# Shaping a nanobody against a STAS/SEC14 domain

The target was a STAS/SEC14 domain-containing protein from an Anaerolineales bacterium: MKWELIHNTIDKILVVKTEGVLDLPSADRMRAEGWKVLKEHKYLRCLLDHSKADGISLSTLEIYDLPKRYKELNIPYNFRMAVVVPNTMQEDMAFFETVCRNNGYSVSVFFDHESALSWLKS

The starting binder was a nanobody of 113 residues: QVQLQESGGGLVQPGGSLRLSCAASGTISSFFSKGWYRQAPGKERELVASIPFTGRANYAESVEGRFTISRDNVKNTLYLQMNSLKPEDTAMYYCRDFGTTSWGQGTQVTVSS

A model of the two together, with the target as the first chain:
């Protein structure tokens, strides 16, 4: 899996664009890299764009446990993350939204970049 | 990279039964829904059945009561039990993992007297 970090300095949003298959080890590395950049620039908003990904290979348990990884990094609860996924994944990813929100994290899933960006600005 | 391989198709008489299997190789998630699609000659590919990780299956109206989808998350295998087959069920059948963007090669089901 590969990713590109793109700084939207106007809106103070870090955009992360992914390609390939996302699995837990690569998600962990991507999260650590992205969070370091977010902290360095004092951004509280991230757009994670999986629209060109080939797949997401996380188990249900791994999805359920993602908020623990956010807590380990001391990600603040006022941080907001929009996640863009291909349309076929969006319904299943509602579980991820629910898990994150039940743990106090502001996470929303979208199937297009513009809706995600609009939500982050609101 | 995920590879999907359908099997279990064949020629069967009306009223007969077939059981399709879909084996997955590579890294796949137990989290995402799995499904079976079919495509008859000259028609668009249509969703036949799907099953989310919760296990509550959904069916196209044309097959409800006759087809049963099931998944084995340990073996990464998806099944479609097809009973009371009709000529209208003749199609190429494809499995899909909704967590990926790829398709398998399909398995042909032909229902004719």

The site combined a target loop around Asp54 to Ser59 with helical residues including Thr60, Ile63, Met89, Asp92, Met93 and Phe95. The nanobody's CDR1 spanned loop and helices, CDR2 met the helices, and CDR3 paired with the loop's backbone.

All structures and outcomes here were computed, and none was measured in an experiment. Numbering is sequential along each chain and follows no antibody scheme, and residues below are the binder's unless assigned to the target. Each design was made from the best so far, the incumbent, and compared with it.

## The edges of the target loop

Introduced into the starting design, Ser29Tyr impaired predicted binding. Ser29 had rested against target Ser57 and hydrogen-bonded to the backbone of target Leu58. The variant could not be placed reliably, perhaps because a bulky ring cannot reproduce such a short-range bond.

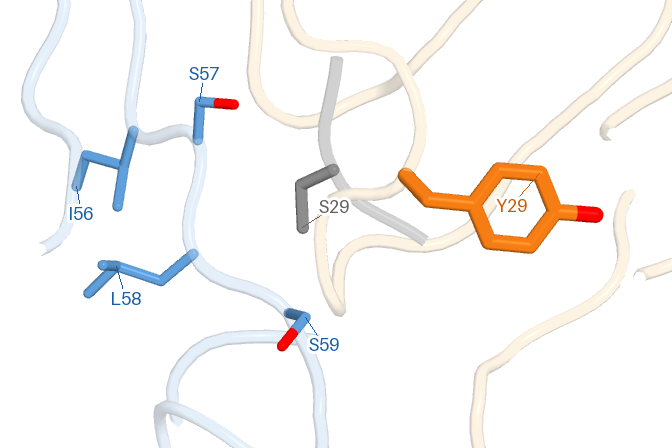
Ser29Tyr beside target Ser57 and Leu58, with the old side chain gray, the new one orange and target residues blue. The close-ups each come from a single predicted structure, whose polar contacts are dashed; some don't hold up in repeat predictions, and the text doesn't count them.

With Phe98Met/Thr100His, the modelled interaction benefited, and this design became the incumbent. Thr100 had only grazed the target, whereas His100 lay against target Val21, Gly55 and Ser57 and hydrogen-bonded to that serine. Met98 remained as peripheral as Phe98. The contacts pointed to histidine, whose ring offers both packing surface and polar atoms, although this design alone could not separate the swaps.

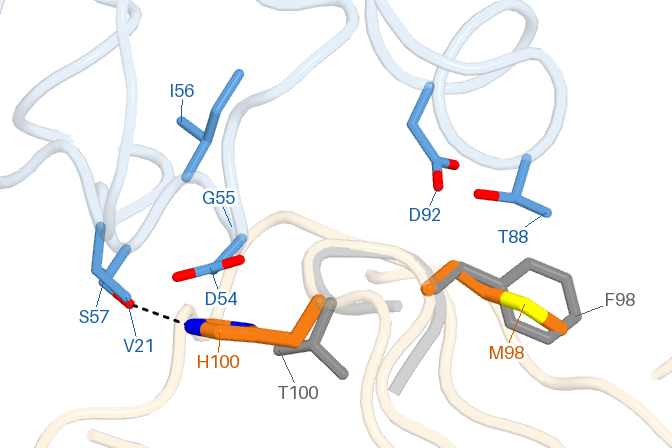
Phe98Met/Thr100His with target Val21, Gly55, Ser57, Thr88 and Asp92.

## The helical face

In the Phe32Trp/Phe53Leu variant, the binder's predicted hold was far weaker, and no dependable pose emerged. Phe32 had nestled among target Ile56, Met89, Asp92 and Met93, while Phe53 covered target Thr60 and Phe95. Tryptophan may have been too large for the first patch, or leucine too small for the second.

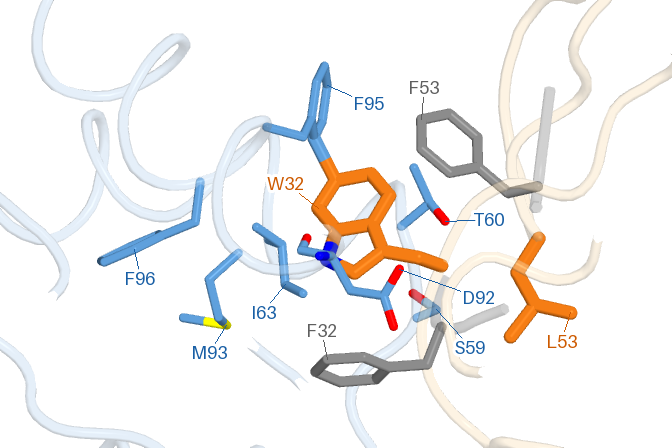
Phe32Trp/Phe53Leu with target Thr60, Asp92, Met93 and Phe95.

Ser33Val/Phe53Tyr was predicted to be a much worse binder. Ser33 had hydrogen-bonded to target Asp92 through both backbone and side chain. Valine lacks the necessary hydroxyl, while tyrosine adds one to a ring used for packing. Either could have contributed, since the new binding geometry was uncertain.

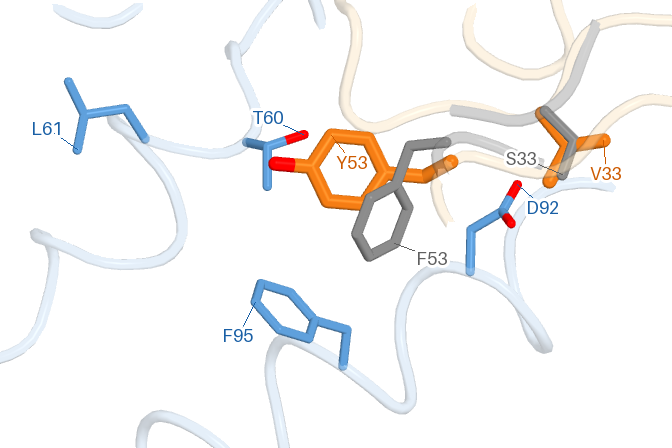
Ser33Val/Phe53Tyr overlaid on the earlier pose, near target Thr60, Asp92 and Phe95.

## CDR3 and the flanking contacts

The reversion Met98Phe seemed to do nothing to computed binding, so Met98 stayed. Both side chains merely brushed target Thr88, Met89 and Asp92. This neutral result singled out His100 as the likely source of the earlier gain.

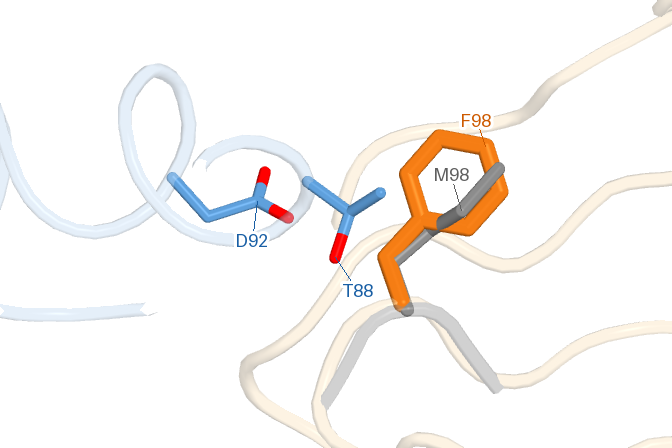
Met98Phe beside target Thr88 and Asp92.

Swapped into the incumbent, Phe53Tyr/Gly99Tyr severely impaired predicted binding and left the pose unresolved. Gly99 had formed a backbone-to-backbone hydrogen bond with target Ile56, a close approach that a large side chain might obstruct. However, Phe53Tyr had now appeared in two poor designs and could also have been responsible.

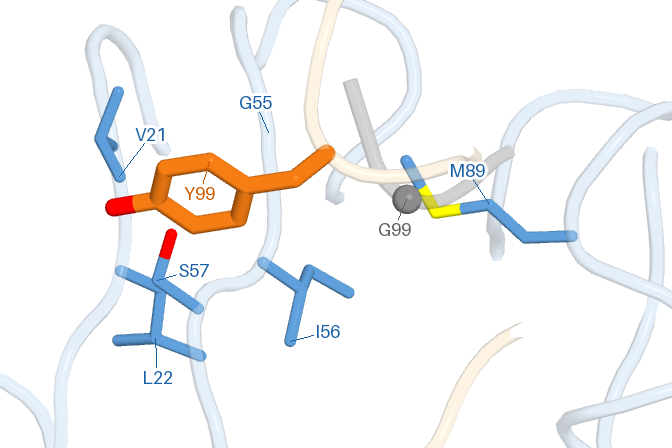
Gly99Tyr overlaid on the earlier pose, near target Gly55, Ile56 and Ser57.

With Ser30Thr/Thr101Lys, the modelled interaction improved, and both swaps were carried forward. Position 30 still only skimmed target Leu58 to Thr60. Lys101 kept the backbone pairing and packing with target Asp54, while its other hydrogen bond moved to the backbone of target Ala53, which it also lay against. A long, positive side chain plausibly suited this acidic neighborhood, though it was not tested alone.

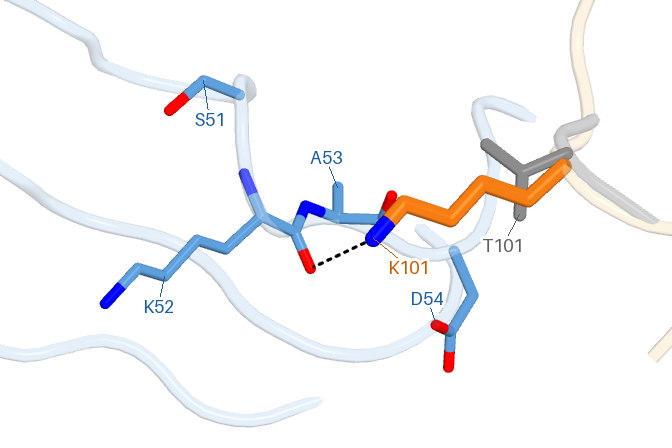
Thr101Lys beside target Ala53 and Asp54.

## CDR1 and CDR2 across the site

In the Phe32Ile/His100Ala variant, the computed hold was much weaker, with no trustworthy placement. Isoleucine removed the ring seated by target Met89 and Met93, and alanine removed the one lying on target Gly55 and Ser57. Packing was probably lost, but neither swap's share was known.

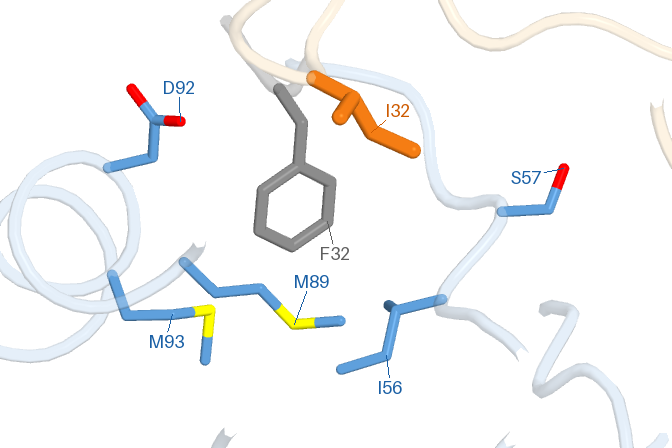
Phe32Ile overlaid on the earlier pose, among target Ile56, Met89 and Met93.

Thr30Arg/Phe32Asn was expected to be a far worse binder, and its orientation was uncertain. Thr30 had made little contact, whereas Phe32 had occupied a largely hydrophobic patch. A small polar amide would suit that patch poorly, although the bulky arginine may have interfered as well.

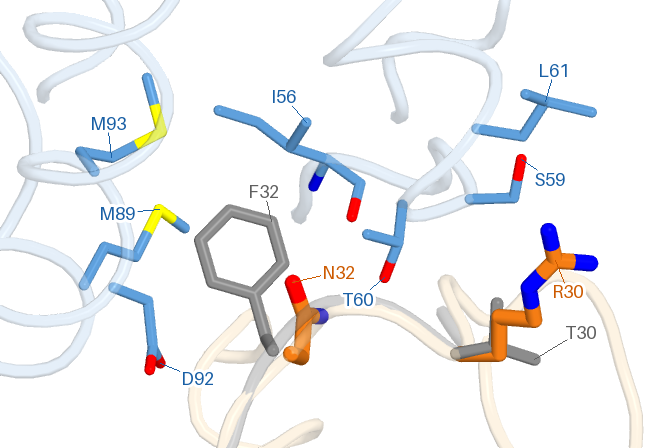
Thr30Arg/Phe32Asn overlaid on the earlier pose, near target Ile56, Thr60 and Met93.

The Thr54Gln swap seemed to hurt predicted binding. Neither residue touched the target consistently. Elsewhere, Phe53 lost its contact with target Phe95, while His100 regained one with target Val21 that had lapsed. The cost may therefore have been indirect, through a shift in CDR2.

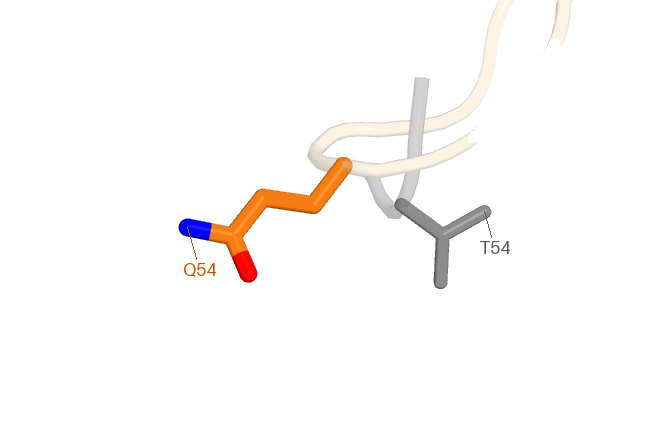
Thr54Gln, with no target residue close enough to be drawn.

Placed in the incumbent, Phe31Gly/Pro52Arg sharply reduced modelled binding and gave no credible pose. Phe31 had bridged target Ser59, Thr60, Ile63, Asp92 and Phe95, while Pro52 had scarcely reached target Asp92. Deleting so central a ring was a plausible cause, but replacing rigid proline could also have reshaped CDR2.

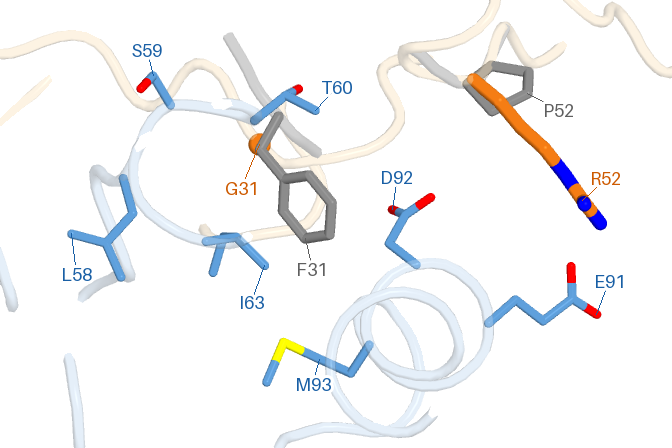
Phe31Gly/Pro52Arg overlaid on the earlier pose, near target Thr60, Ile63 and Asp92.

## Around target Thr60 and Asp92

With Thr30Asp, the predicted interaction benefited, giving a new incumbent. Where threonine had made only glancing contact, aspartate hydrogen-bonded to both the backbone and the side chain of target Thr60. A carboxylate can accept bonds from an amide and a hydroxyl together, which probably explained the gain.

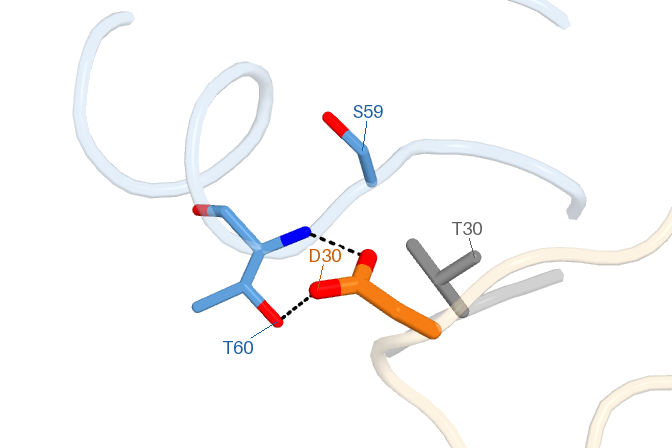
Thr30Asp beside target Ser59 and Thr60.

In the Ser33Arg variant, the modelled hold was far weaker. Serine's hydrogen bonds to target Asp92 gave way to an uncertain pose. Although arginine complements aspartate in charge, it was probably too long for a position where the backbone already met that residue.

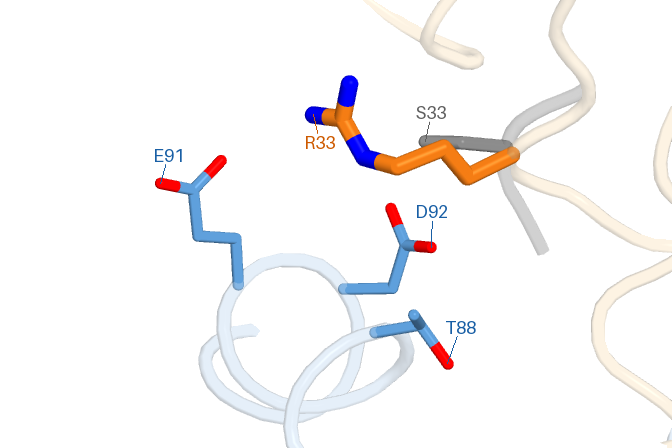
Ser33Arg overlaid on the earlier pose, near target Thr88, Glu91 and Asp92.

## The target loop and the rim of the site

Ser29Asn/Phe31Ile was computed to be a much worse binder, without a well-defined complex. Asparagine lengthened the side chain that had bonded to the backbone of target Leu58, and isoleucine replaced the ring contacting target Ile63 and Phe95. Preserving polar and hydrophobic character was apparently insufficient when shape changed.

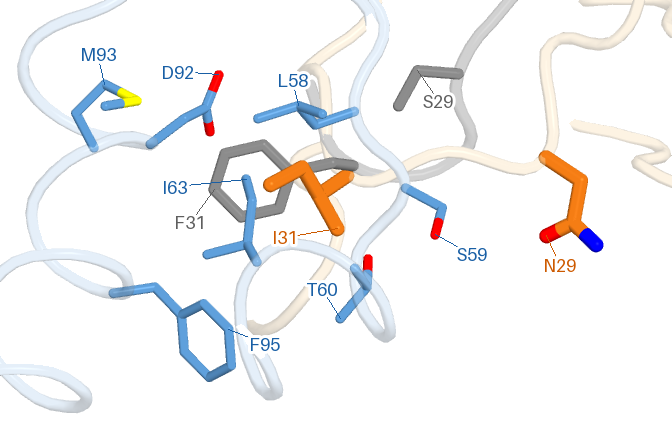
Ser29Asn/Phe31Ile overlaid on the earlier pose, near target Leu58, Ile63 and Phe95.

The Gly99Asp swap seemed to hurt greatly in the prediction, and the binder could not be positioned with confidence. Here the loss belonged to position 99 alone. Consistent with the tyrosine variant, pairing with the backbone of target Ile56 may have required glycine's small size or conformational freedom.

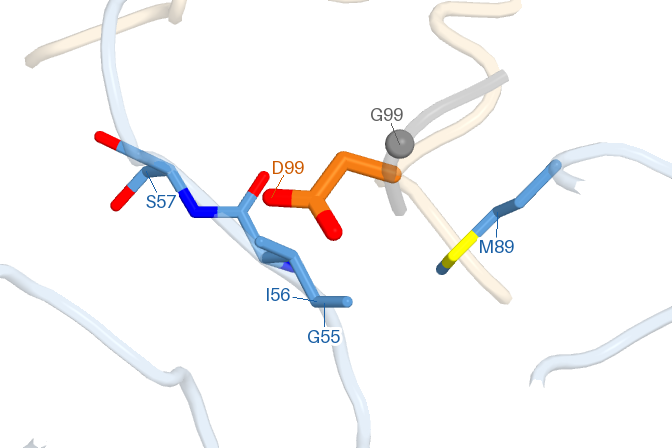
Gly99Asp overlaid on the earlier pose, near target Gly55, Ile56 and Met89.

Swapped into the incumbent, Ser29Asn/Asp30Tyr greatly impaired predicted binding. It replaced the side chains that had hydrogen-bonded to target Leu58 and Thr60. No reliable pose showed what took their place, but larger residues may have disrupted these neighboring bonds.

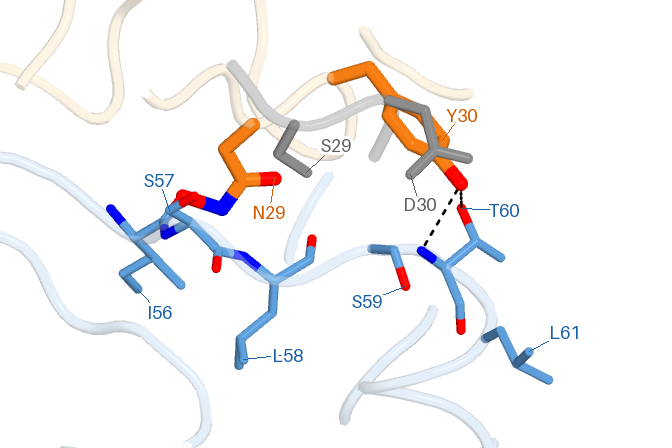
Ser29Asn/Asp30Tyr beside target Ser57, Leu58, Ser59 and Thr60.

With Ile28Val/Pro52Asn, the computed interaction improved, and both swaps were kept. Val28 lightly touched target Ser57, where Ile28 had made no lasting contact, and Asn52 remained marginal to target Asp92, as proline had been. Nearby, Thr27 gained packing against target Val21. These small differences did not clearly explain the gain.

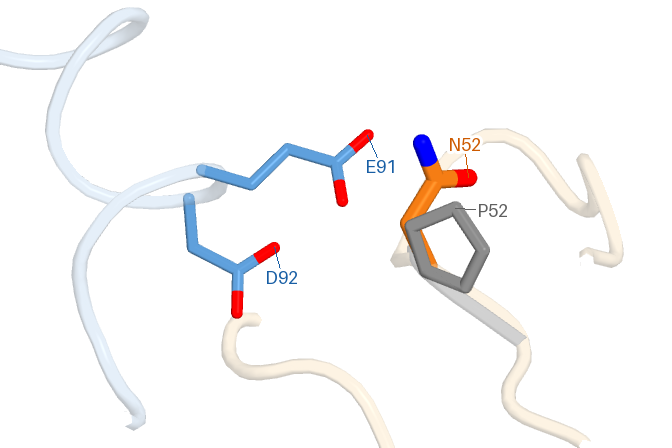
Pro52Asn beside target Glu91 and Asp92.

## The assembled interface

That design was the best overall, with predicted binding far better than at the start: QVQLQESGGGLVQPGGSLRLSCAASGTVSDFFSKGWYRQAPGKERELVASINFTGRANYAESVEGRFTISRDNVKNTLYLQMNSLKPEDTAMYYCRDMGHKSWGQGTQVTVSS

It carried Ile28Val/Ser30Asp/Pro52Asn/Phe98Met/Thr100His/Thr101Lys. In its confidently modelled complex, target Asp54 formed a salt bridge with Lys101 and a hydrogen bond with Gln1. Binder Arg56 made a salt bridge with target Glu91, and the Met98 backbone bonded to target Thr88.

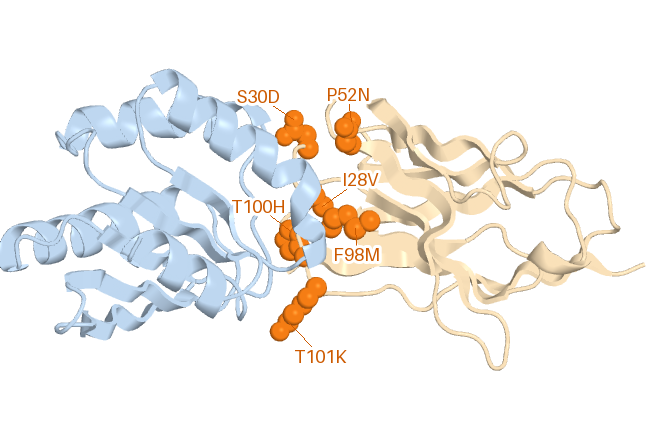
The final complex, with the target pale blue, the binder pale orange and side chains that differ from the start as orange spheres.

The predictions favored an aromatic core of Phe31, Phe32 and Phe53 against the target's helices, although these positions were changed only in paired swaps. Around it they favored small residues at close approaches: Ser29 at target Leu58, Ser33 at target Asp92 and Gly99 at target Ile56. Gains came at the margins, with a carboxylate at position 30 for target Thr60, histidine at 100 along the target loop and, less certainly, lysine at 101 beside target Asp54. Position 98 accepted either methionine or phenylalanine. The changes to avoid were enlarging the small anchors, even with a complementary charge, replacing the core rings, and disturbing the CDR2 packing against target Phe95.